One leucine, on a loop of the target, is touched by four side chains of the starting binder. The target is a GreA/GreB family elongation factor from Bradyrhizobium, possibly a single domain of it, and the binder is a 72-residue miniprotein. Every structure and outcome here is computed, and none is measured.

Target sequence: MISDTTAWSSAVRLGCEVKFVEIGTSHLRRGRLVLPDETRTANCISVLSPIGTALLGLGPGQSIRWTERGRERSLAVLEVRASGVSPQT

Starting binder: SEIFEFKRKDYTLTLEDTGGGFVSFIFKKNGRIVSSRNFPKDTVEEQFKDMSPEMKKRLIENIFSIFEEELQ

A model of the two together, with the target as the first chain:
Amino acid sequence: MISDTTAWSSAVRLGCEVKFVEIGTSHLRRGRLVLPDETRTANCISVLSPIGTALLGLGPGQSIRWTERGRERSLAVLEVRASGVSPQT
Amino acid sequence: SEIFEFKRKDYTLTLEDTGGGFVSFIFKKNGRIVSSRNFPKDTVEEQFKDMSPEMKKRLIENIFSIFEEELQ
């Protein structure tokens, strides 16, 4: 039995780095989920933002669709790294 | 002033306008404050205002979970 505990236990949580794509744009994005008051450094995503709200709790291979300002948006999670672990690129 | 209150069992999550351009998420257990965080009012209100009802619920549940994890 091959266990991939990283993938199984790697739901997006505060402090995780996430690789994802916004469906419709096909733009690959990467970011770390943070609280709004923790940092304004590059590649941080506030858990209070629409993207951050959508991402939190998703695992690799999962997607979510939501409405923002009357427009549908959708993203798919590709990779999740636990806090303090850099994603491979 | 209070913007939102969400209760579950012996926990309460409140969002309050604390002035100065900030709002506070206040987490209580059995009526006692056990955690709180201040955030820029414009950031919180703008995101909360534009969300669908299902996303608002998701946001509230996300914040609740974050506070619960901090208590562990």

The leucine is the target's L48, and around it lie the binder's F25, Q47, L59 and I63. Nearby, the binder's second helix runs past the target's T53, A54 and L56. Each variant carries one mutation in the binder and is compared with the parent, the best design so far.

Problem. What does R58L, in the binder's second helix, do?

Solution. Predicted binding is far weaker. R58 hydrogen-bonds to the backbone of target T53, A54 and L56 and packs against T53 and I64. Leucine has no side-chain donor for those bonds, which probably explains why the variant cannot be placed reliably.

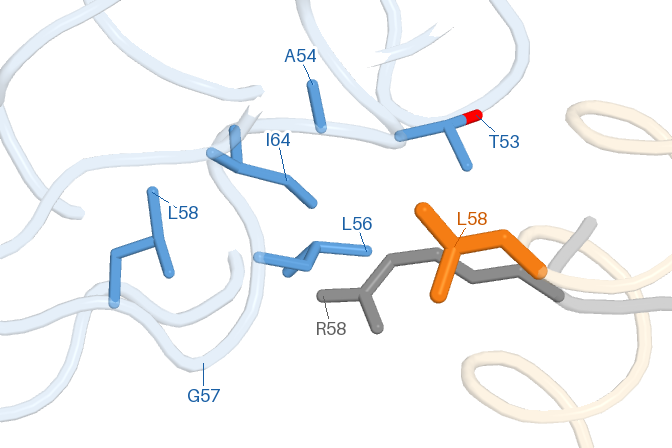
R58L near target T53, A54, L56 and I64, with the old side chain gray, the new one orange and target residues blue. Each close-up shows one of several predicted models, with close polar atoms joined by dashes; the discussion ignores those that don't recur across predictions.

Problem. How does I63M, further along that helix, fare?

Solution. The modelled interface improves, and this variant becomes the parent. Both side chains rest on target L48. Unbranched, flexible methionine may fit against it more comfortably, though the contact partner is unchanged.

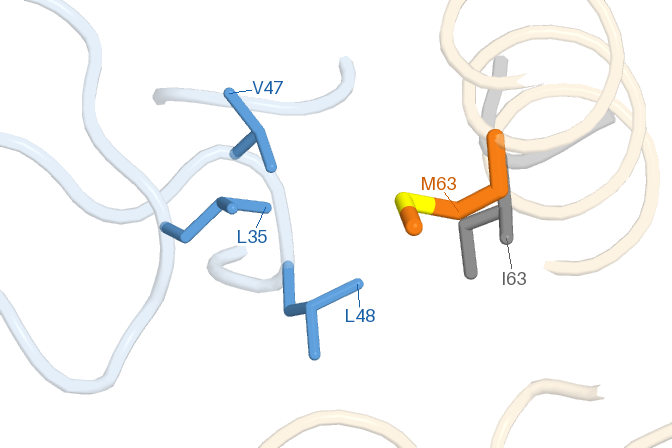
I63M with target L35, V47 and L48.

Problem. What comes of the same exchange nearby, I60M?

Solution. It is predicted to be helpful and is carried forward. Neither residue touches the target consistently, and the binder's M51 loses its contact with target T53. The contacts do not explain the gain.

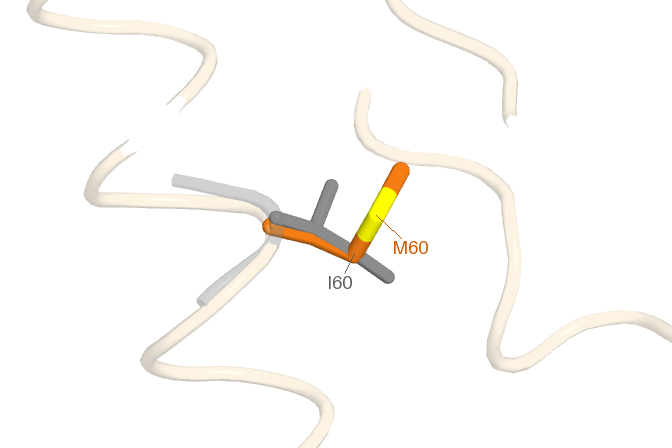
I60M, with no target residue close enough to draw.

Problem. What happens when L59I swaps a leucine in the second helix for its isomer?

Solution. The modelled interface deteriorates sharply. The side chain moves from target L48 to T53, while binder Q47 loses both its packing and its hydrogen bond with target S49. Isoleucine branches close to the backbone and may sit awkwardly here, disturbing its neighbours.

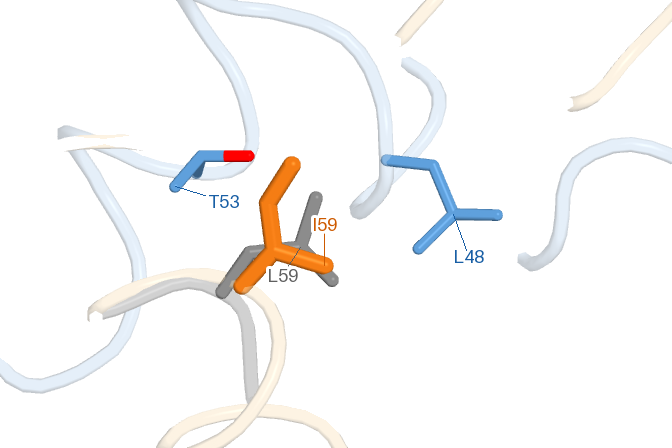
L59I with target L48 and T53.

Problem. What is the effect of E69N, near the end of the second helix?

Solution. It is predicted to be harmless, with no gain, so the parent stays. E69 forms a salt bridge with target R13, whereas asparagine makes no lasting contact. The bridge seems to add little, as is common when water competes for the charges.

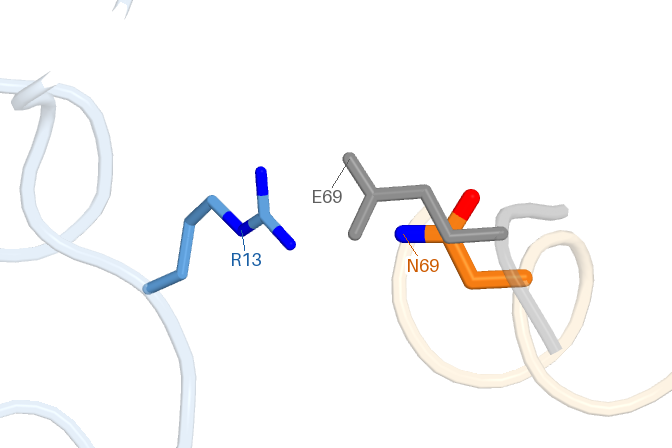
E69N with target R13.

Problem. How does N62S, midway along the second helix, compare?

Solution. This is a much poorer predicted binder. N62 hydrogen-bonds to the backbone of target T53 and packs against L56. Serine is polar too, but may be too short to do both, and no dependable binding geometry emerges.

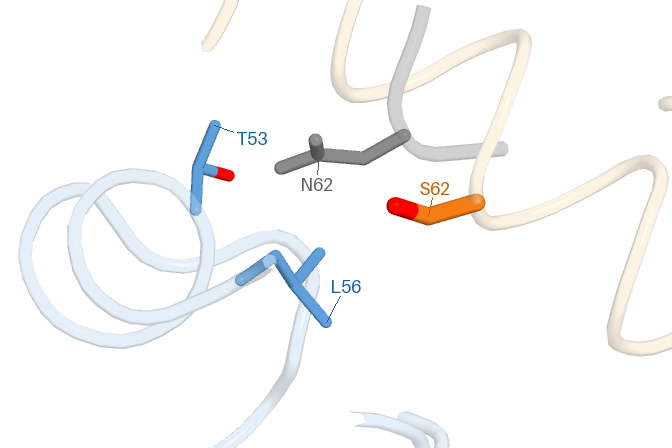
N62S with target T53 and L56.

Problem. What follows from D50E, in the loop between the binder's helices?

Solution. Predicted binding is about the same, and the parent is retained. Glutamate keeps aspartate's packing and salt bridge with target R69. It also brings its negative charge near target E68, at no evident cost.

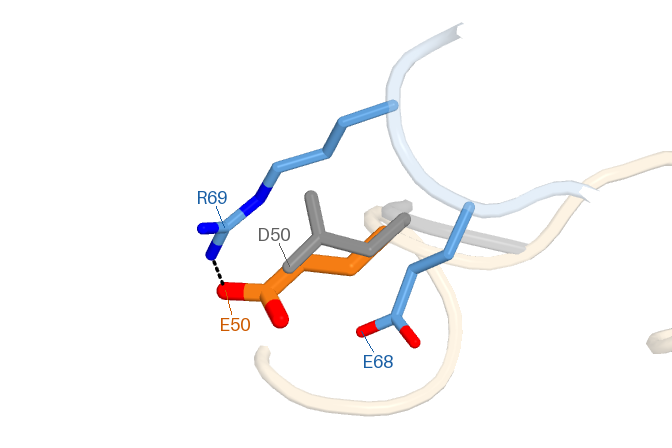
D50E with target E68 and R69.

Problem. What does M55W, early in the second helix, bring?

Solution. It is expected to reduce affinity greatly. M55 lies against target T53, A54 and W66, and tryptophan keeps all three and adds I64. Touching more need not mean fitting better: the rigid ring may crowd a space that methionine can adapt to.

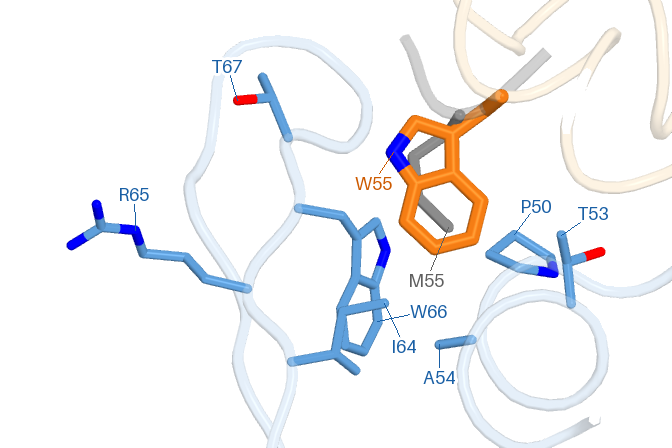
M55W with target residues including T53, A54, I64 and W66.

Problem. What if D50N removes the charge at that loop position?

Solution. The modelled interface is essentially as good as before, and the parent stands. Asparagine still packs against target R69, with a hydrogen bond replacing the salt bridge. The negative charge appears dispensable.

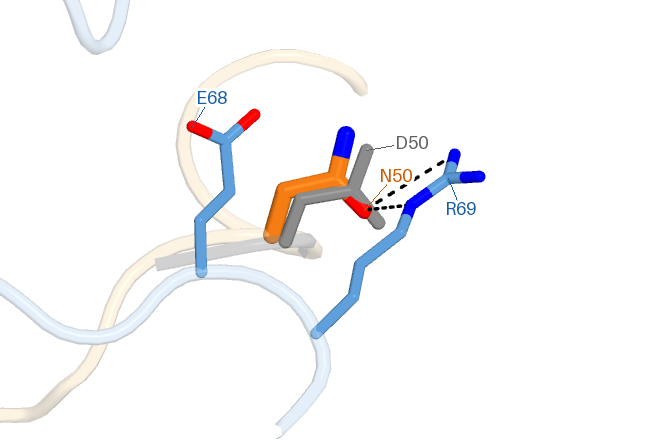
D50N with target E68 and R69.

Problem. How does F25K, on the binder's third strand, turn out?

Solution. Predicted binding is drastically weaker. F25 covers target L48 with its aromatic ring. Lysine offers a thin chain and a charge, probably a poor match for that nonpolar surface, and the variant's placement becomes uncertain.

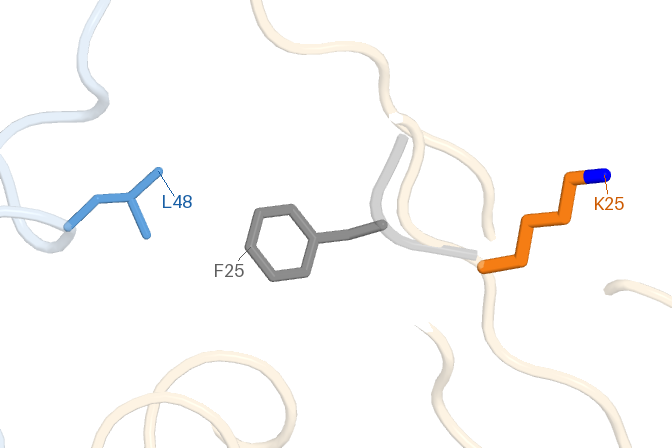
F25K, laid onto the parent's pose, with target L48.

Problem. And what of F25V, a nonpolar choice at the same position?

Solution. It too is predicted to be very harmful. Again there is no trustworthy arrangement of the complex. Valine is uncharged, so both results suggest that the ring's size and shape matter against target L48.

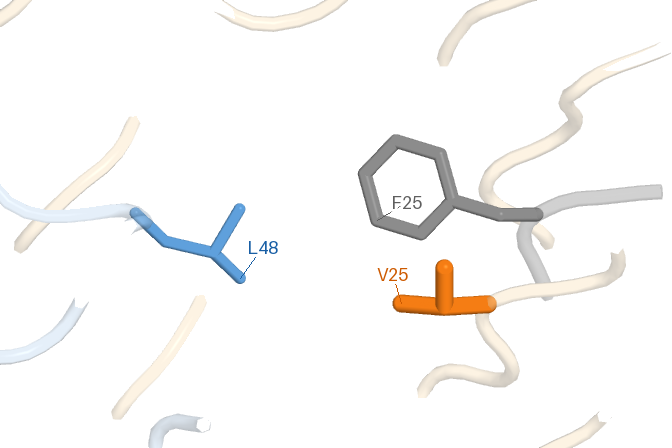
F25V with target L48.

Problem. What does a large ring do in N62W?

Solution. The modelled interface deteriorates severely. The variant has no well-defined position on the target. Tryptophan probably cannot reproduce asparagine's bond to the backbone of target T53 while fitting beside L56.

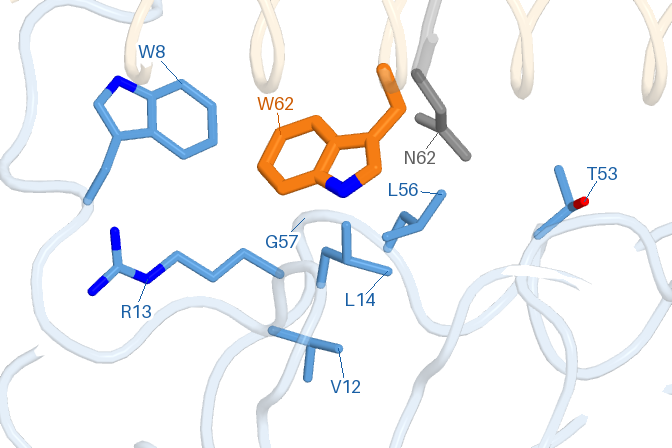
N62W with target residues including R13, L14, T53 and L56.

Problem. What difference does N38H, on the fourth strand, make?

Solution. Predicted binding hardly changes, and the mutation is not kept. Neither side chain has a persistent target contact, although the flanking binder residues R37 and F39 both touch target L35. Strand side chains alternate sides, so this one probably points away.

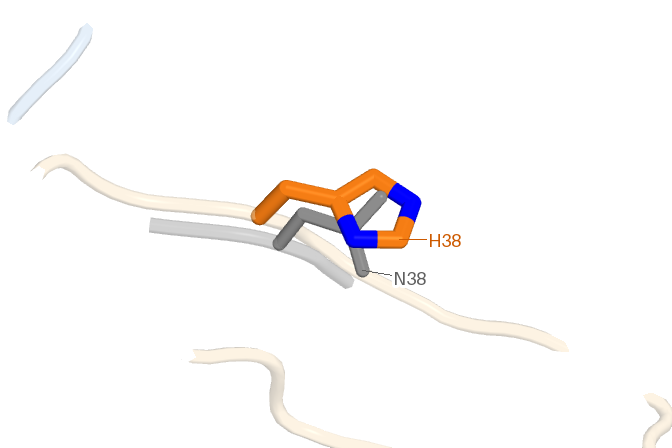
N38H, with no target residue near enough to show.

Problem. How does the loop respond to D50W?

Solution. The mutation is predicted to be harmless, and the parent remains. Tryptophan packs against target R69 without the salt bridge or the E68 contact, and binder Q47 loses its hydrogen bond to the backbone of target S49. Neither bond looks essential.

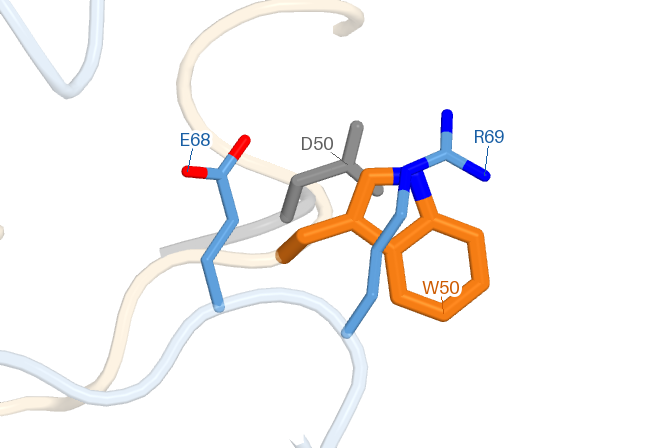
D50W with target E68 and R69.

Problem. What does a neutral, polar side chain do in R58Q?

Solution. This variant is a poorer predicted binder, though less so than R58L. Glutamine still touches target T53, but the backbone hydrogen bonds and the I64 contact are gone. It may lack the reach, or the positive charge that suits backbone carbonyl oxygens.

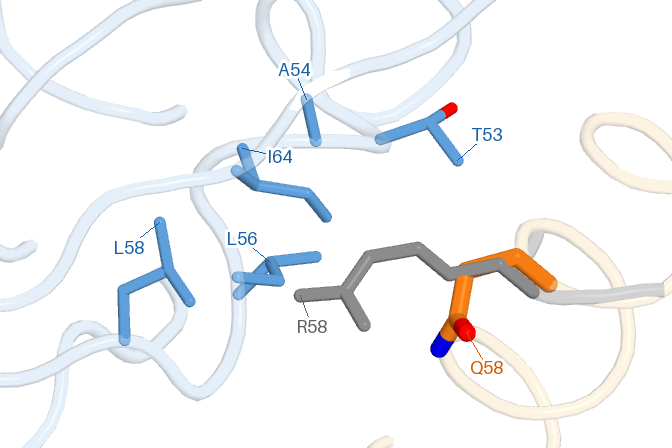
R58Q with target residues including T53, A54, L56 and I64.

Problem. How does N62Y, a ring bearing a hydroxyl, fare?

Solution. It is expected to reduce affinity substantially. As with serine and tryptophan, the complex cannot be modelled with confidence. Smaller and larger replacements thus both suffer, suggesting that asparagine's length and amide suit the space by target T53 and L56.

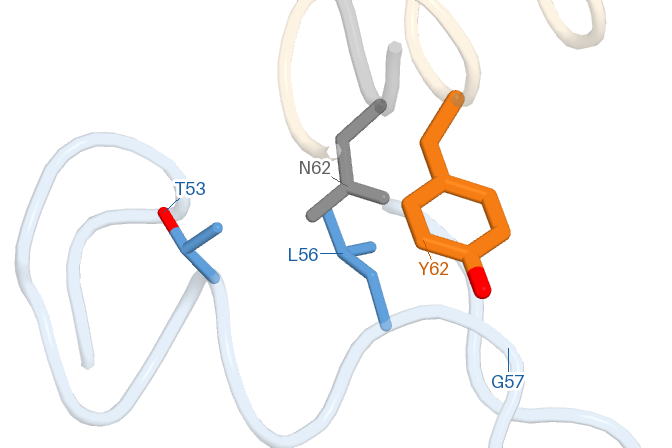
N62Y with target T53, L56 and G57.

Problem. What is the result of R58K?

Solution. Predicted binding is roughly level, so the parent keeps its arginine. Lysine loses the bond to target A54 but retains those to the backbone of T53 and L56, along with packing on T53 and I64. A long, positively charged donor seems to be the requirement.

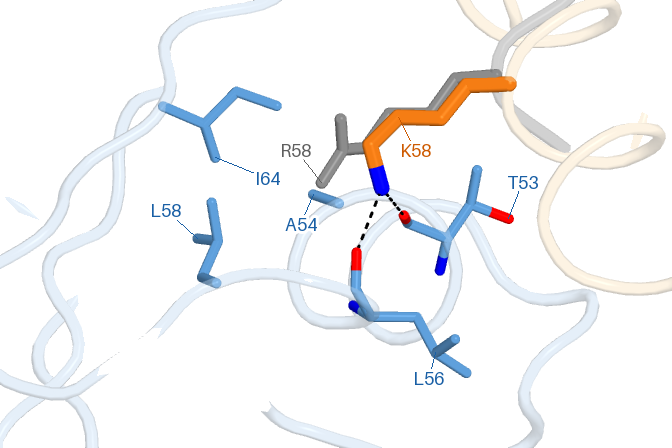
R58K with target residues including T53, A54, L56 and I64.

Problem. What happens when L59A trims a side chain to a methyl group?

Solution. Predicted binding is stronger, and this variant becomes the parent. Alanine touches target T53 instead of L48, while binder V44 and F48 now reach target L48 and binder M51 regains T53. Isoleucine made the same switch of partner with the opposite outcome, so the benefit probably comes from freeing room for other residues to close in.

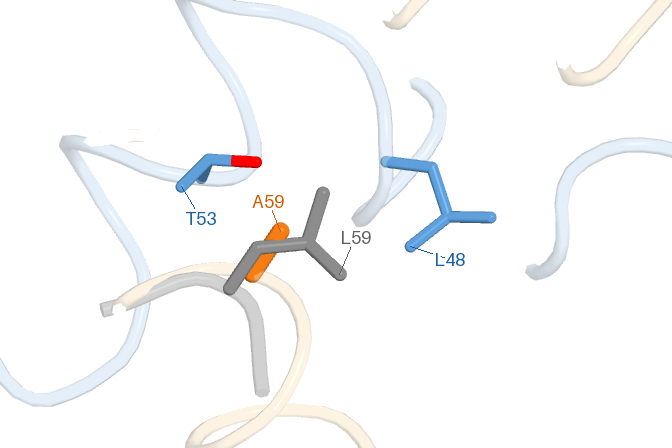
L59A with target L48 and T53.

Problem. What does Q47D, in the binder's first helix, change?

Solution. The modelled interface is neither better nor worse, and the mutation is left out. Aspartate keeps the hydrogen bond to target S46 and the packing on L48 and S49, but loses the bond to the backbone of S49. Binder M63 gains a contact with target L35, without any net benefit.

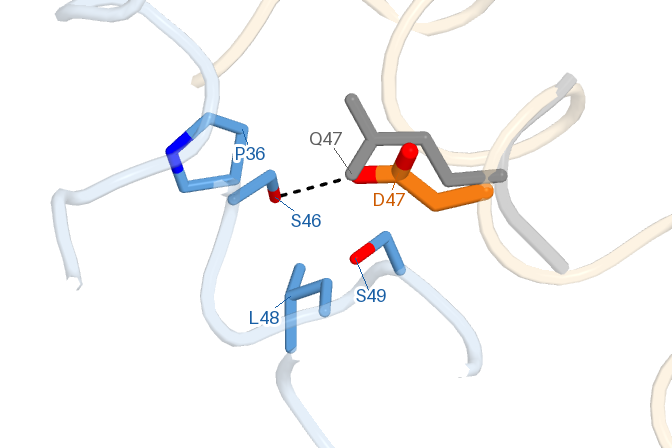
Q47D with target P36, S46, L48 and S49.

The best design overall carries I63M, I60M and L59A. It is a far better predicted binder than the starting design, and its interface is modelled with confidence.

Final binder: SEIFEFKRKDYTLTLEDTGGGFVSFIFKKNGRIVSSRNFPKDTVEEQFKDMSPEMKKRAMENMFSIFEEELQ

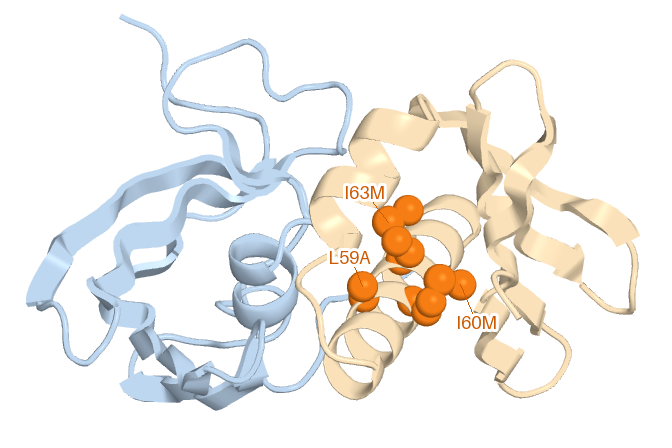
The final complex, with the target pale blue, the binder pale orange and the side chains that differ from the start as orange spheres.

The predictions favor a binder that encloses target L48 in nonpolar side chains: phenylalanine at binder position 25, methionine at 63, and V44 and F48 alongside, with a small alanine at 59. They also favor hydrogen bonds to the target's backbone around T53 and L56, from arginine or lysine at binder position 58 and asparagine at 62. Methionine is preferred to tryptophan at 55 and, for reasons the contacts leave open, to isoleucine at 60.

The models count against lysine or valine at 25, isoleucine at 59, leucine or glutamine at 58, and serine or large rings at 62. Binder positions 38, 47, 50 and 69 tolerate the changes tried, and the salt bridges to target R13 and R69 each appear optional. In these predictions, the target chiefly wants close nonpolar packing and well-placed donors for its backbone.